Editing a nanobody against a Desulfobacterales response regulator domain

The surface in question runs along a helix near the target's N-terminus, across a neighbouring strand and onto the loop that leads into the C-terminal helix. It belongs to a response regulatory domain-containing protein from Desulfobacterales, and the sequence may be just one domain of that protein. The binder is a 118-residue nanobody. Every structure and outcome here is a computed prediction, untested by experiment.

Target sequence: MKKVLVVDDDPDITLLVKTKLEKTGRYTVIFTNAGADTLRLAGSEKPDLILCDIDMPDKFGGDVARELGEDEDTRDIPVLFFSSLVSPGDIRDGMVGGRQMVSKSSAPEELIQRIDGMLA

Starting nanobody: EVQLVESGGGLVQPGGSLRLSCTASGMTLDFYVMGWYRQAPGNQRELAATITILGKTEYADSVKGRFTISRDKNTVYLQMNSLKPEDTAVYYCHLRQYVGFILGEDYWGQGTQVTVSS

Residues are numbered sequentially along each chain, with no antibody numbering scheme. The starting design, which has no reliably predicted position on the target, is the first running best.

1. The binder's Ile53 goes to Val in CDR2, and Phe101 to Val in CDR3. With the starting pose uncertain, neither has known contacts. The variant comes out behind in the prediction. It too lacks a dependable pose, so the cost of shrinking these hydrophobic side chains cannot be traced to any contact.

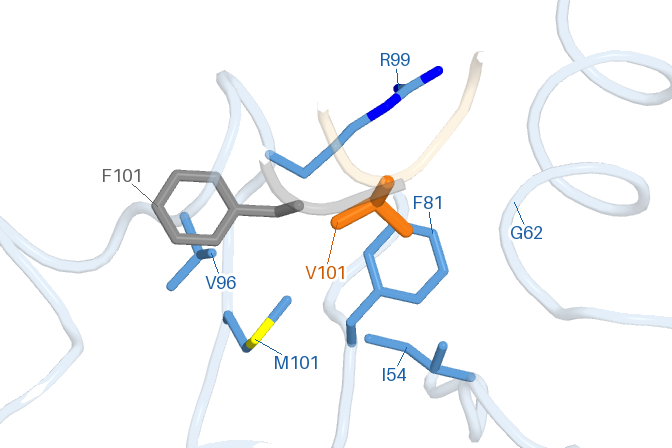
Phe101 to Val, with the old binder laid onto the new pose near target Ile54, Phe81 and Val96; old side chains are gray, new ones orange and target residues blue. Only one of the repeated predictions is pictured each time, with dashes for its possible hydrogen bonds; only those that persist from model to model count as bonds in the text.

2. Ile102 to Asp puts a negative charge in CDR3, at a position with no established partner on the target. This ranks worse than the start. The placement stays uncertain, leaving no structural explanation.

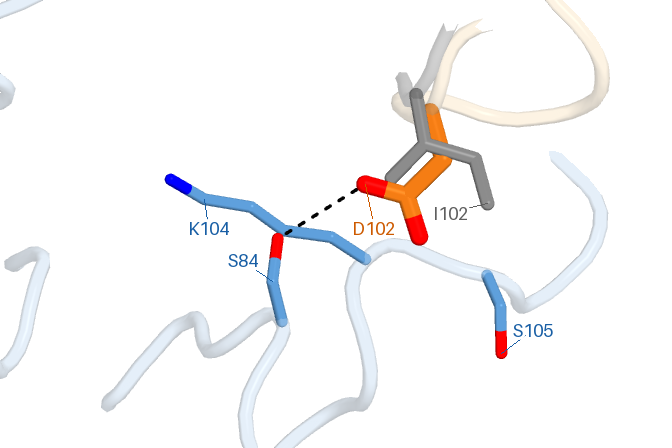
Ile102 to Asp, with target Ser84, Lys104 and Ser105.

3. Phe101 to Ile trades an aromatic ring, still without assignable contacts, for a branched aliphatic side chain. The prediction puts the variant behind the start. No trustworthy pose emerges, though the result hints that hydrophobicity alone is not enough here.

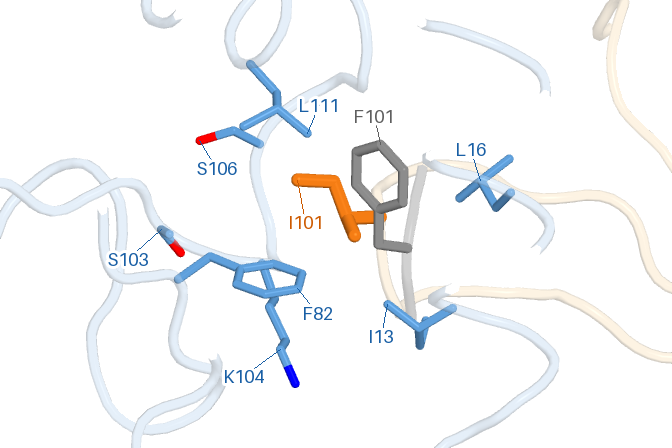
Phe101 to Ile, with target Ile13, Leu16, Phe82 and Leu111.

4. Leu54 to Val shortens a CDR2 side chain by one carbon; the leucine has no known contacts. The variant ranks far better and becomes the running best. The nanobody now has a well-defined pose, in which Val54 rests against the target's Pro11 and Leu15 and its backbone hydrogen bonds to Asp12. The shorter side chain probably lets CDR2 approach the start of the helix closely enough to form that bond.

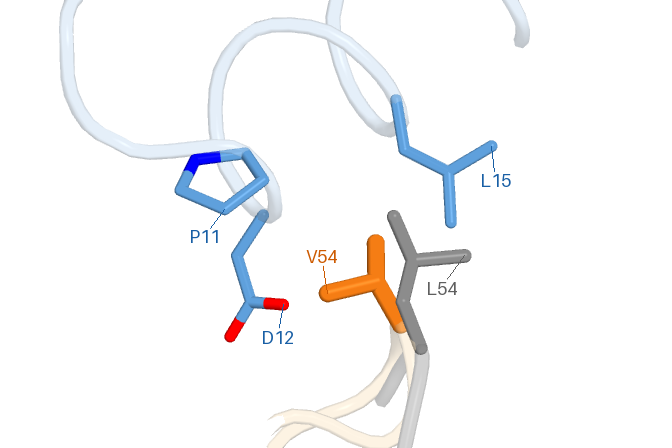
Leu54 to Val, with target Pro11, Asp12 and Leu15.

5. Tyr98 to Asp and Ile102 to Thr both alter CDR3. In the running best, Tyr98 hydrogen bonds to the target's Asp12 and lies against it and Leu16, while Ile102 touches target Ser84, Lys104 and Ser105. The pair comes out far behind in the prediction, and the defined pose is lost. An aspartate at 98 would plausibly repel Asp12, but the two edits cannot be judged separately.

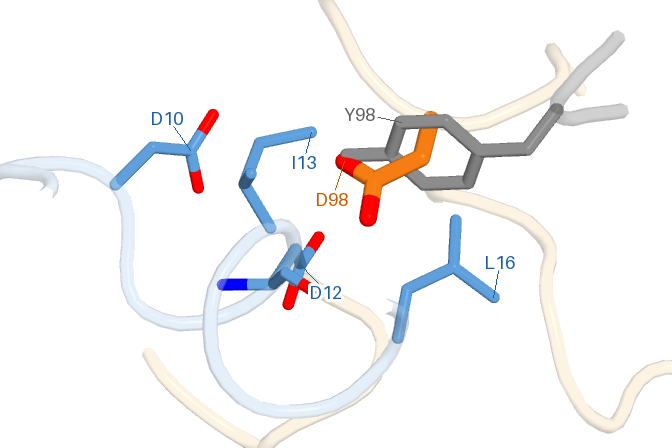
Tyr98 to Asp, laid onto the earlier pose, with target Asp10, Asp12, Ile13 and Leu16.

6. Gly100 to Leu and Phe101 to Trp enlarge adjacent residues. Gly100 only grazes the target's Leu16, Lys104, Ser106 and Pro108. Phe101 nestles among target Leu16, Val17, Phe82, Lys104, Pro108 and Leu111, and makes a backbone-to-backbone hydrogen bond with Lys104. This variant ranks far worse and can no longer be placed with confidence. Tryptophan may overfill the pocket, leucine may fit poorly beside it, or both.

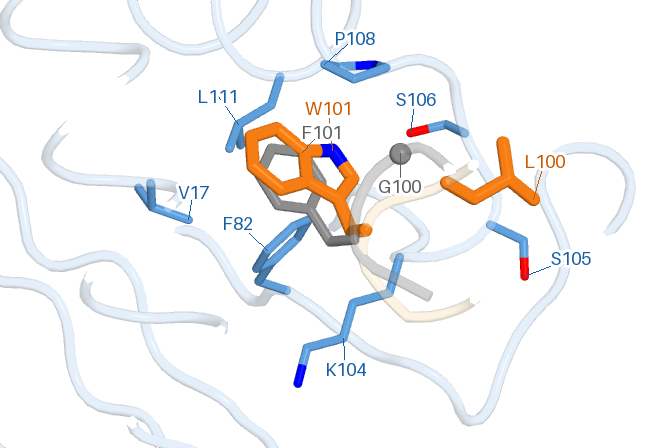
Gly100 to Leu and Phe101 to Trp, with target Val17, Phe82, Lys104, Pro108 and Leu111.

7. Phe101 to Ser puts a small polar residue where the ring fills that largely hydrophobic pocket. The predicted result is a large step back, with no reliable pose. Because this edit stands alone, the loss belongs to position 101. Serine could in principle keep the backbone bond to the target's Lys104, so the missing ring is the likely cause.

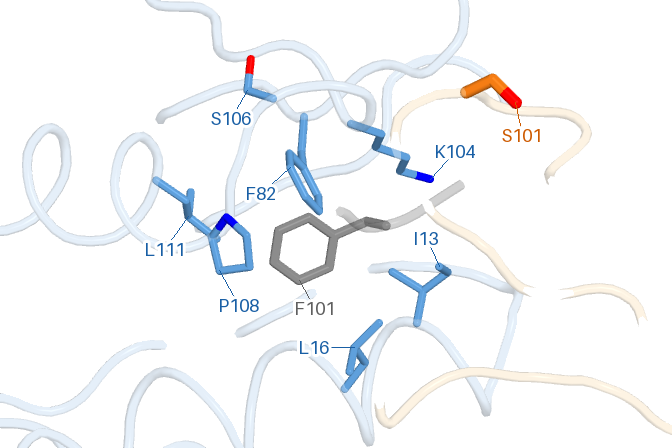
Phe101 to Ser, laid onto the earlier pose, with target Leu16, Phe82, Pro108 and Leu111.

8. Thr52 to Lys and Phe101 to Glu add opposite charges to CDR2 and CDR3. Thr52 sits against the target's Asp12 and hydrogen bonds to it, while Phe101 occupies the pocket. The variant falls far behind the running best, and its docking becomes uncertain. Burying glutamate among nonpolar residues should be costly. Lysine might seem a natural partner for Asp12, but any benefit is invisible in this pairing.

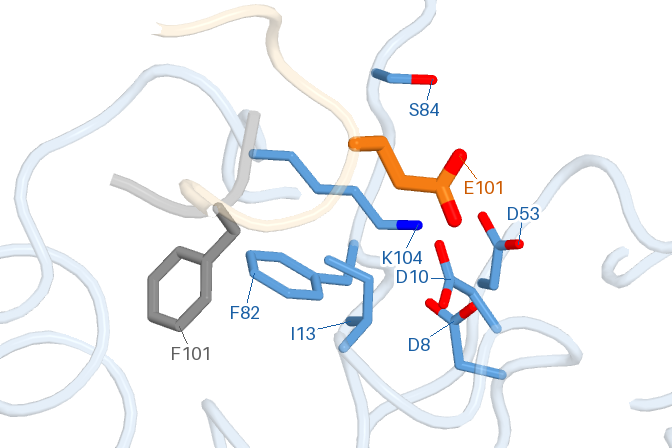
Phe101 to Glu, laid onto the earlier pose, with target Asp8, Asp10, Asp53, Phe82 and Lys104.

9. Tyr98 to Leu accompanies a repeat of Ile102 to Thr. The tyrosine links the target's Asp12 and Leu16, and the isoleucine lies by Ser84, Lys104 and Ser105. The combination ranks far worse, with no settled pose. Leucine stays hydrophobic but cannot hydrogen bond through its side chain, which may matter. Since Thr102 also appears in variant 5, it could contribute to both losses.

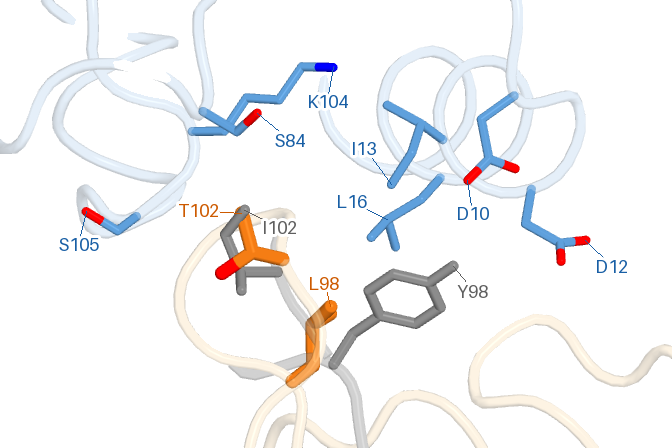
Tyr98 to Leu and Ile102 to Thr, with target Asp12, Leu16, Ser84, Lys104 and Ser105.

10. Ile53 to Thr changes a residue that contacts the target's Asp12 and Leu15 and bonds to Asp12 through its backbone. In the prediction this comes out far behind, and the pose becomes unreliable. Threonine keeps isoleucine's branching but is smaller and more polar, suggesting that nonpolar cover for Leu15 helps hold CDR2 in place.

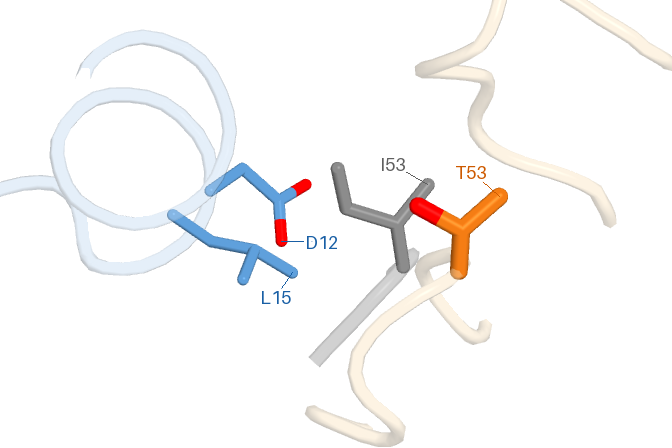
Ile53 to Thr, laid onto the earlier pose, with target Asp12 and Leu15.

11. Phe31 to Met in CDR1 is paired with Tyr98 to His. Phe31 leans on the target's Leu16 and Thr19, and Tyr98 meets Asp12 and Leu16. The variant ranks far worse, although it keeps a defined pose. Met31 now touches Leu15 and Thr19, while His98 retains only Leu16. Histidine is probably too short to reproduce the bond to Asp12, though the change at 31 may share the blame.

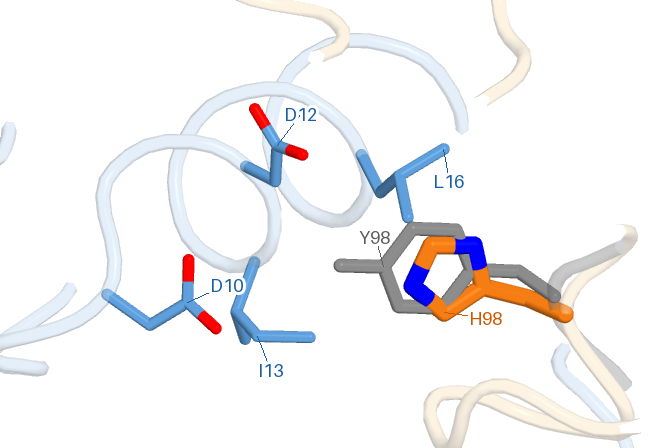
Tyr98 to His, with target Asp10, Asp12, Ile13 and Leu16.

12. Thr52 to Ile replaces the hydroxyl of a residue that hydrogen bonds to the target's Asp12 with an ethyl group. A large drop in the ranking follows, and no dependable placement remains. The likely reason is that isoleucine presses extra nonpolar bulk against a carboxylate while offering it no side-chain hydrogen bond.

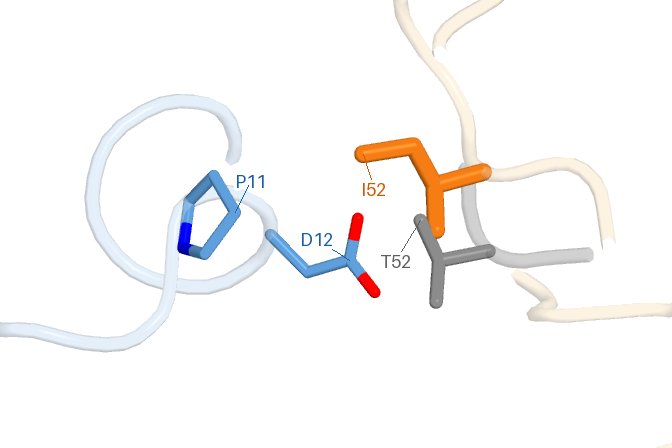
Thr52 to Ile, with target Pro11 and Asp12.

13. Ile53 to Lys and Phe101 to Ile change the residue beside the target's Asp12 and Leu15 and the one in the pocket. Together they come out far behind in the prediction, without a convincing pose. Either could be responsible, since a polar residue at 53 and isoleucine at 101 have each ranked worse alone, the latter in the starting design.

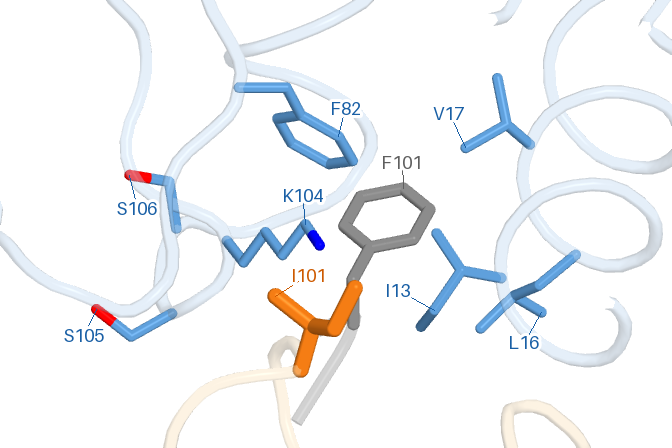
Phe101 to Ile, laid onto the earlier pose, with target Leu16, Val17, Phe82 and Lys104.

14. Gly100 to Asn and Ile102 to Glu flank Phe101 with polar residues. The glycine makes only glancing contact, and the isoleucine touches the target's Ser84, Lys104 and Ser105. This variant ranks better and takes over as the running best. Asn100 hydrogen bonds to the backbone of Ser105 and lines the target loop from Ser105 through Pro108. Glu102 stays against Lys104 and Ser105. Polar groups plausibly suit this serine-rich loop, and glutamate may complement Lys104's charge, although no salt bridge is seen. Neither edit can be credited alone.

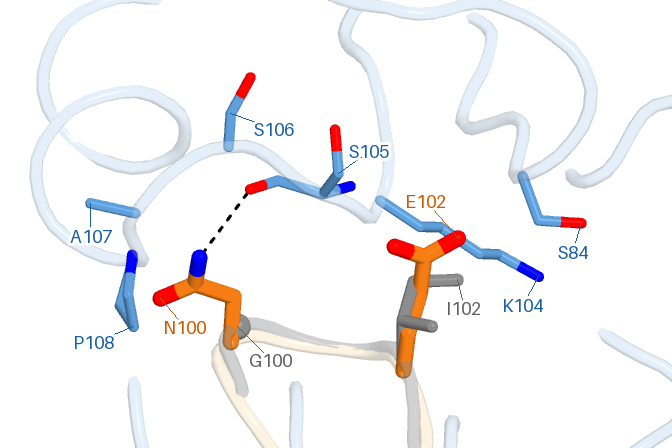
Gly100 to Asn and Ile102 to Glu, with target Lys104, Ser105, Ser106, Ala107 and Pro108.

15. Phe31 to Leu removes the ring that lies across the target's Leu16 and Thr19. The prediction places this far behind the running best. Leu31 still reaches Leu16 but misses Thr19, and the binder's Tyr98 loses a contact it has with target Ile13 in the running best. The broad ring probably covers this stretch of helix better than leucine can.

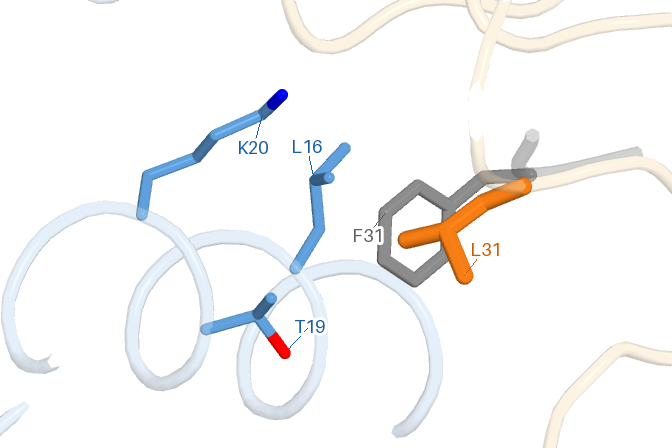
Phe31 to Leu, with target Leu16, Thr19 and Lys20.

16. Thr52 to Ser and Val54 to Ala trim two CDR2 side chains. Thr52 hydrogen bonds to the target's Asp12, while Val54 touches Pro11 and Leu15 and bonds to Asp12 through its backbone. The variant comes out ahead in the prediction and is the new running best. Both hydrogen bonds survive, Ala54 sits against Pro11 and Asp12, and the binder's Lys56 now reaches Pro11. Smaller side chains may let the loop settle closer, though their separate effects are unknown. Tyr98 again loses target Ile13, so that contact appears dispensable.

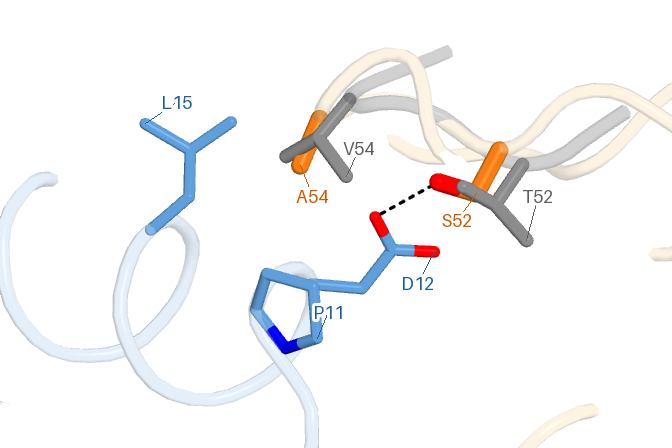
Thr52 to Ser and Val54 to Ala, with target Pro11, Asp12 and Leu15.

17. Glu102 to Asp and Leu103 to Asp place two short acidic residues side by side. Glu102 contacts the target's Lys104 and Ser105, whereas Leu103 has no consistent partner on the target. The variant ranks far worse and loses its defined pose. Aspartate may lack glutamate's reach, or Leu103 may support the shape of CDR3; the contacts do not settle which.

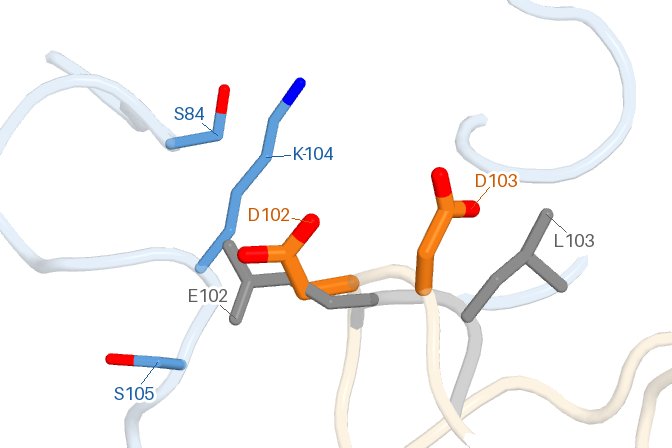
Glu102 to Asp and Leu103 to Asp, with target Ser84, Lys104 and Ser105.

The best design overall is variant 16, which has a confidently predicted interface and ranks far better than the start. It carries Thr52 to Ser, Leu54 to Ala (by way of Val), Gly100 to Asn and Ile102 to Glu.

Final nanobody: EVQLVESGGGLVQPGGSLRLSCTASGMTLDFYVMGWYRQAPGNQRELAATISIAGKTEYADSVKGRFTISRDKNTVYLQMNSLKPEDTAVYYCHLRQYVNFELGEDYWGQGTQVTVSS

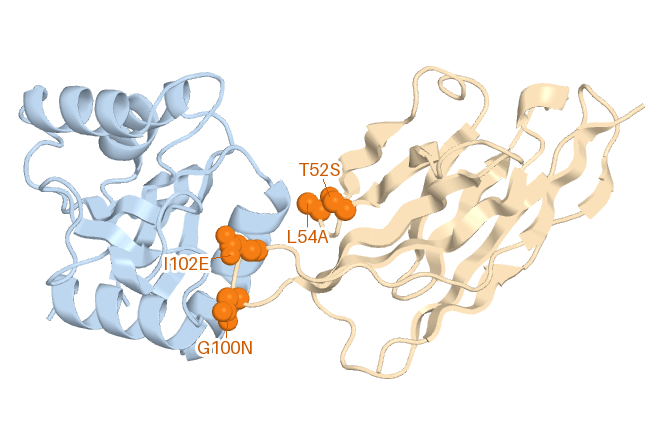
The whole final complex, with the target pale blue, the binder pale orange and the side chains that differ from the start as orange spheres.

The predictions favor a binder that surrounds the target's Asp12 with hydrogen bonds: from a small hydroxyl side chain at binder position 52, from the backbone at 53 and 54, and from Tyr98. Position 54 does best with a small side chain, while 53 favors a nonpolar one, isoleucine, against target Leu15. The binder's Phe31 covers target Leu16 and Thr19, and its Phe101 fills the pocket formed by Leu16, Val17, Phe82, Lys104, Pro108 and Leu111. On either side of Phe101, Asn100 and Glu102 are favored as a pair along the target's Lys104 to Pro108 stretch.

The clearest things to avoid, by these predictions, are leucine at binder position 54 or 31, isoleucine at 52, threonine at 53 and giving up the phenylalanine at 101. Replacing Tyr98 and placing aspartates at both 102 and 103 also look unfavorable, although that evidence comes only from combined edits.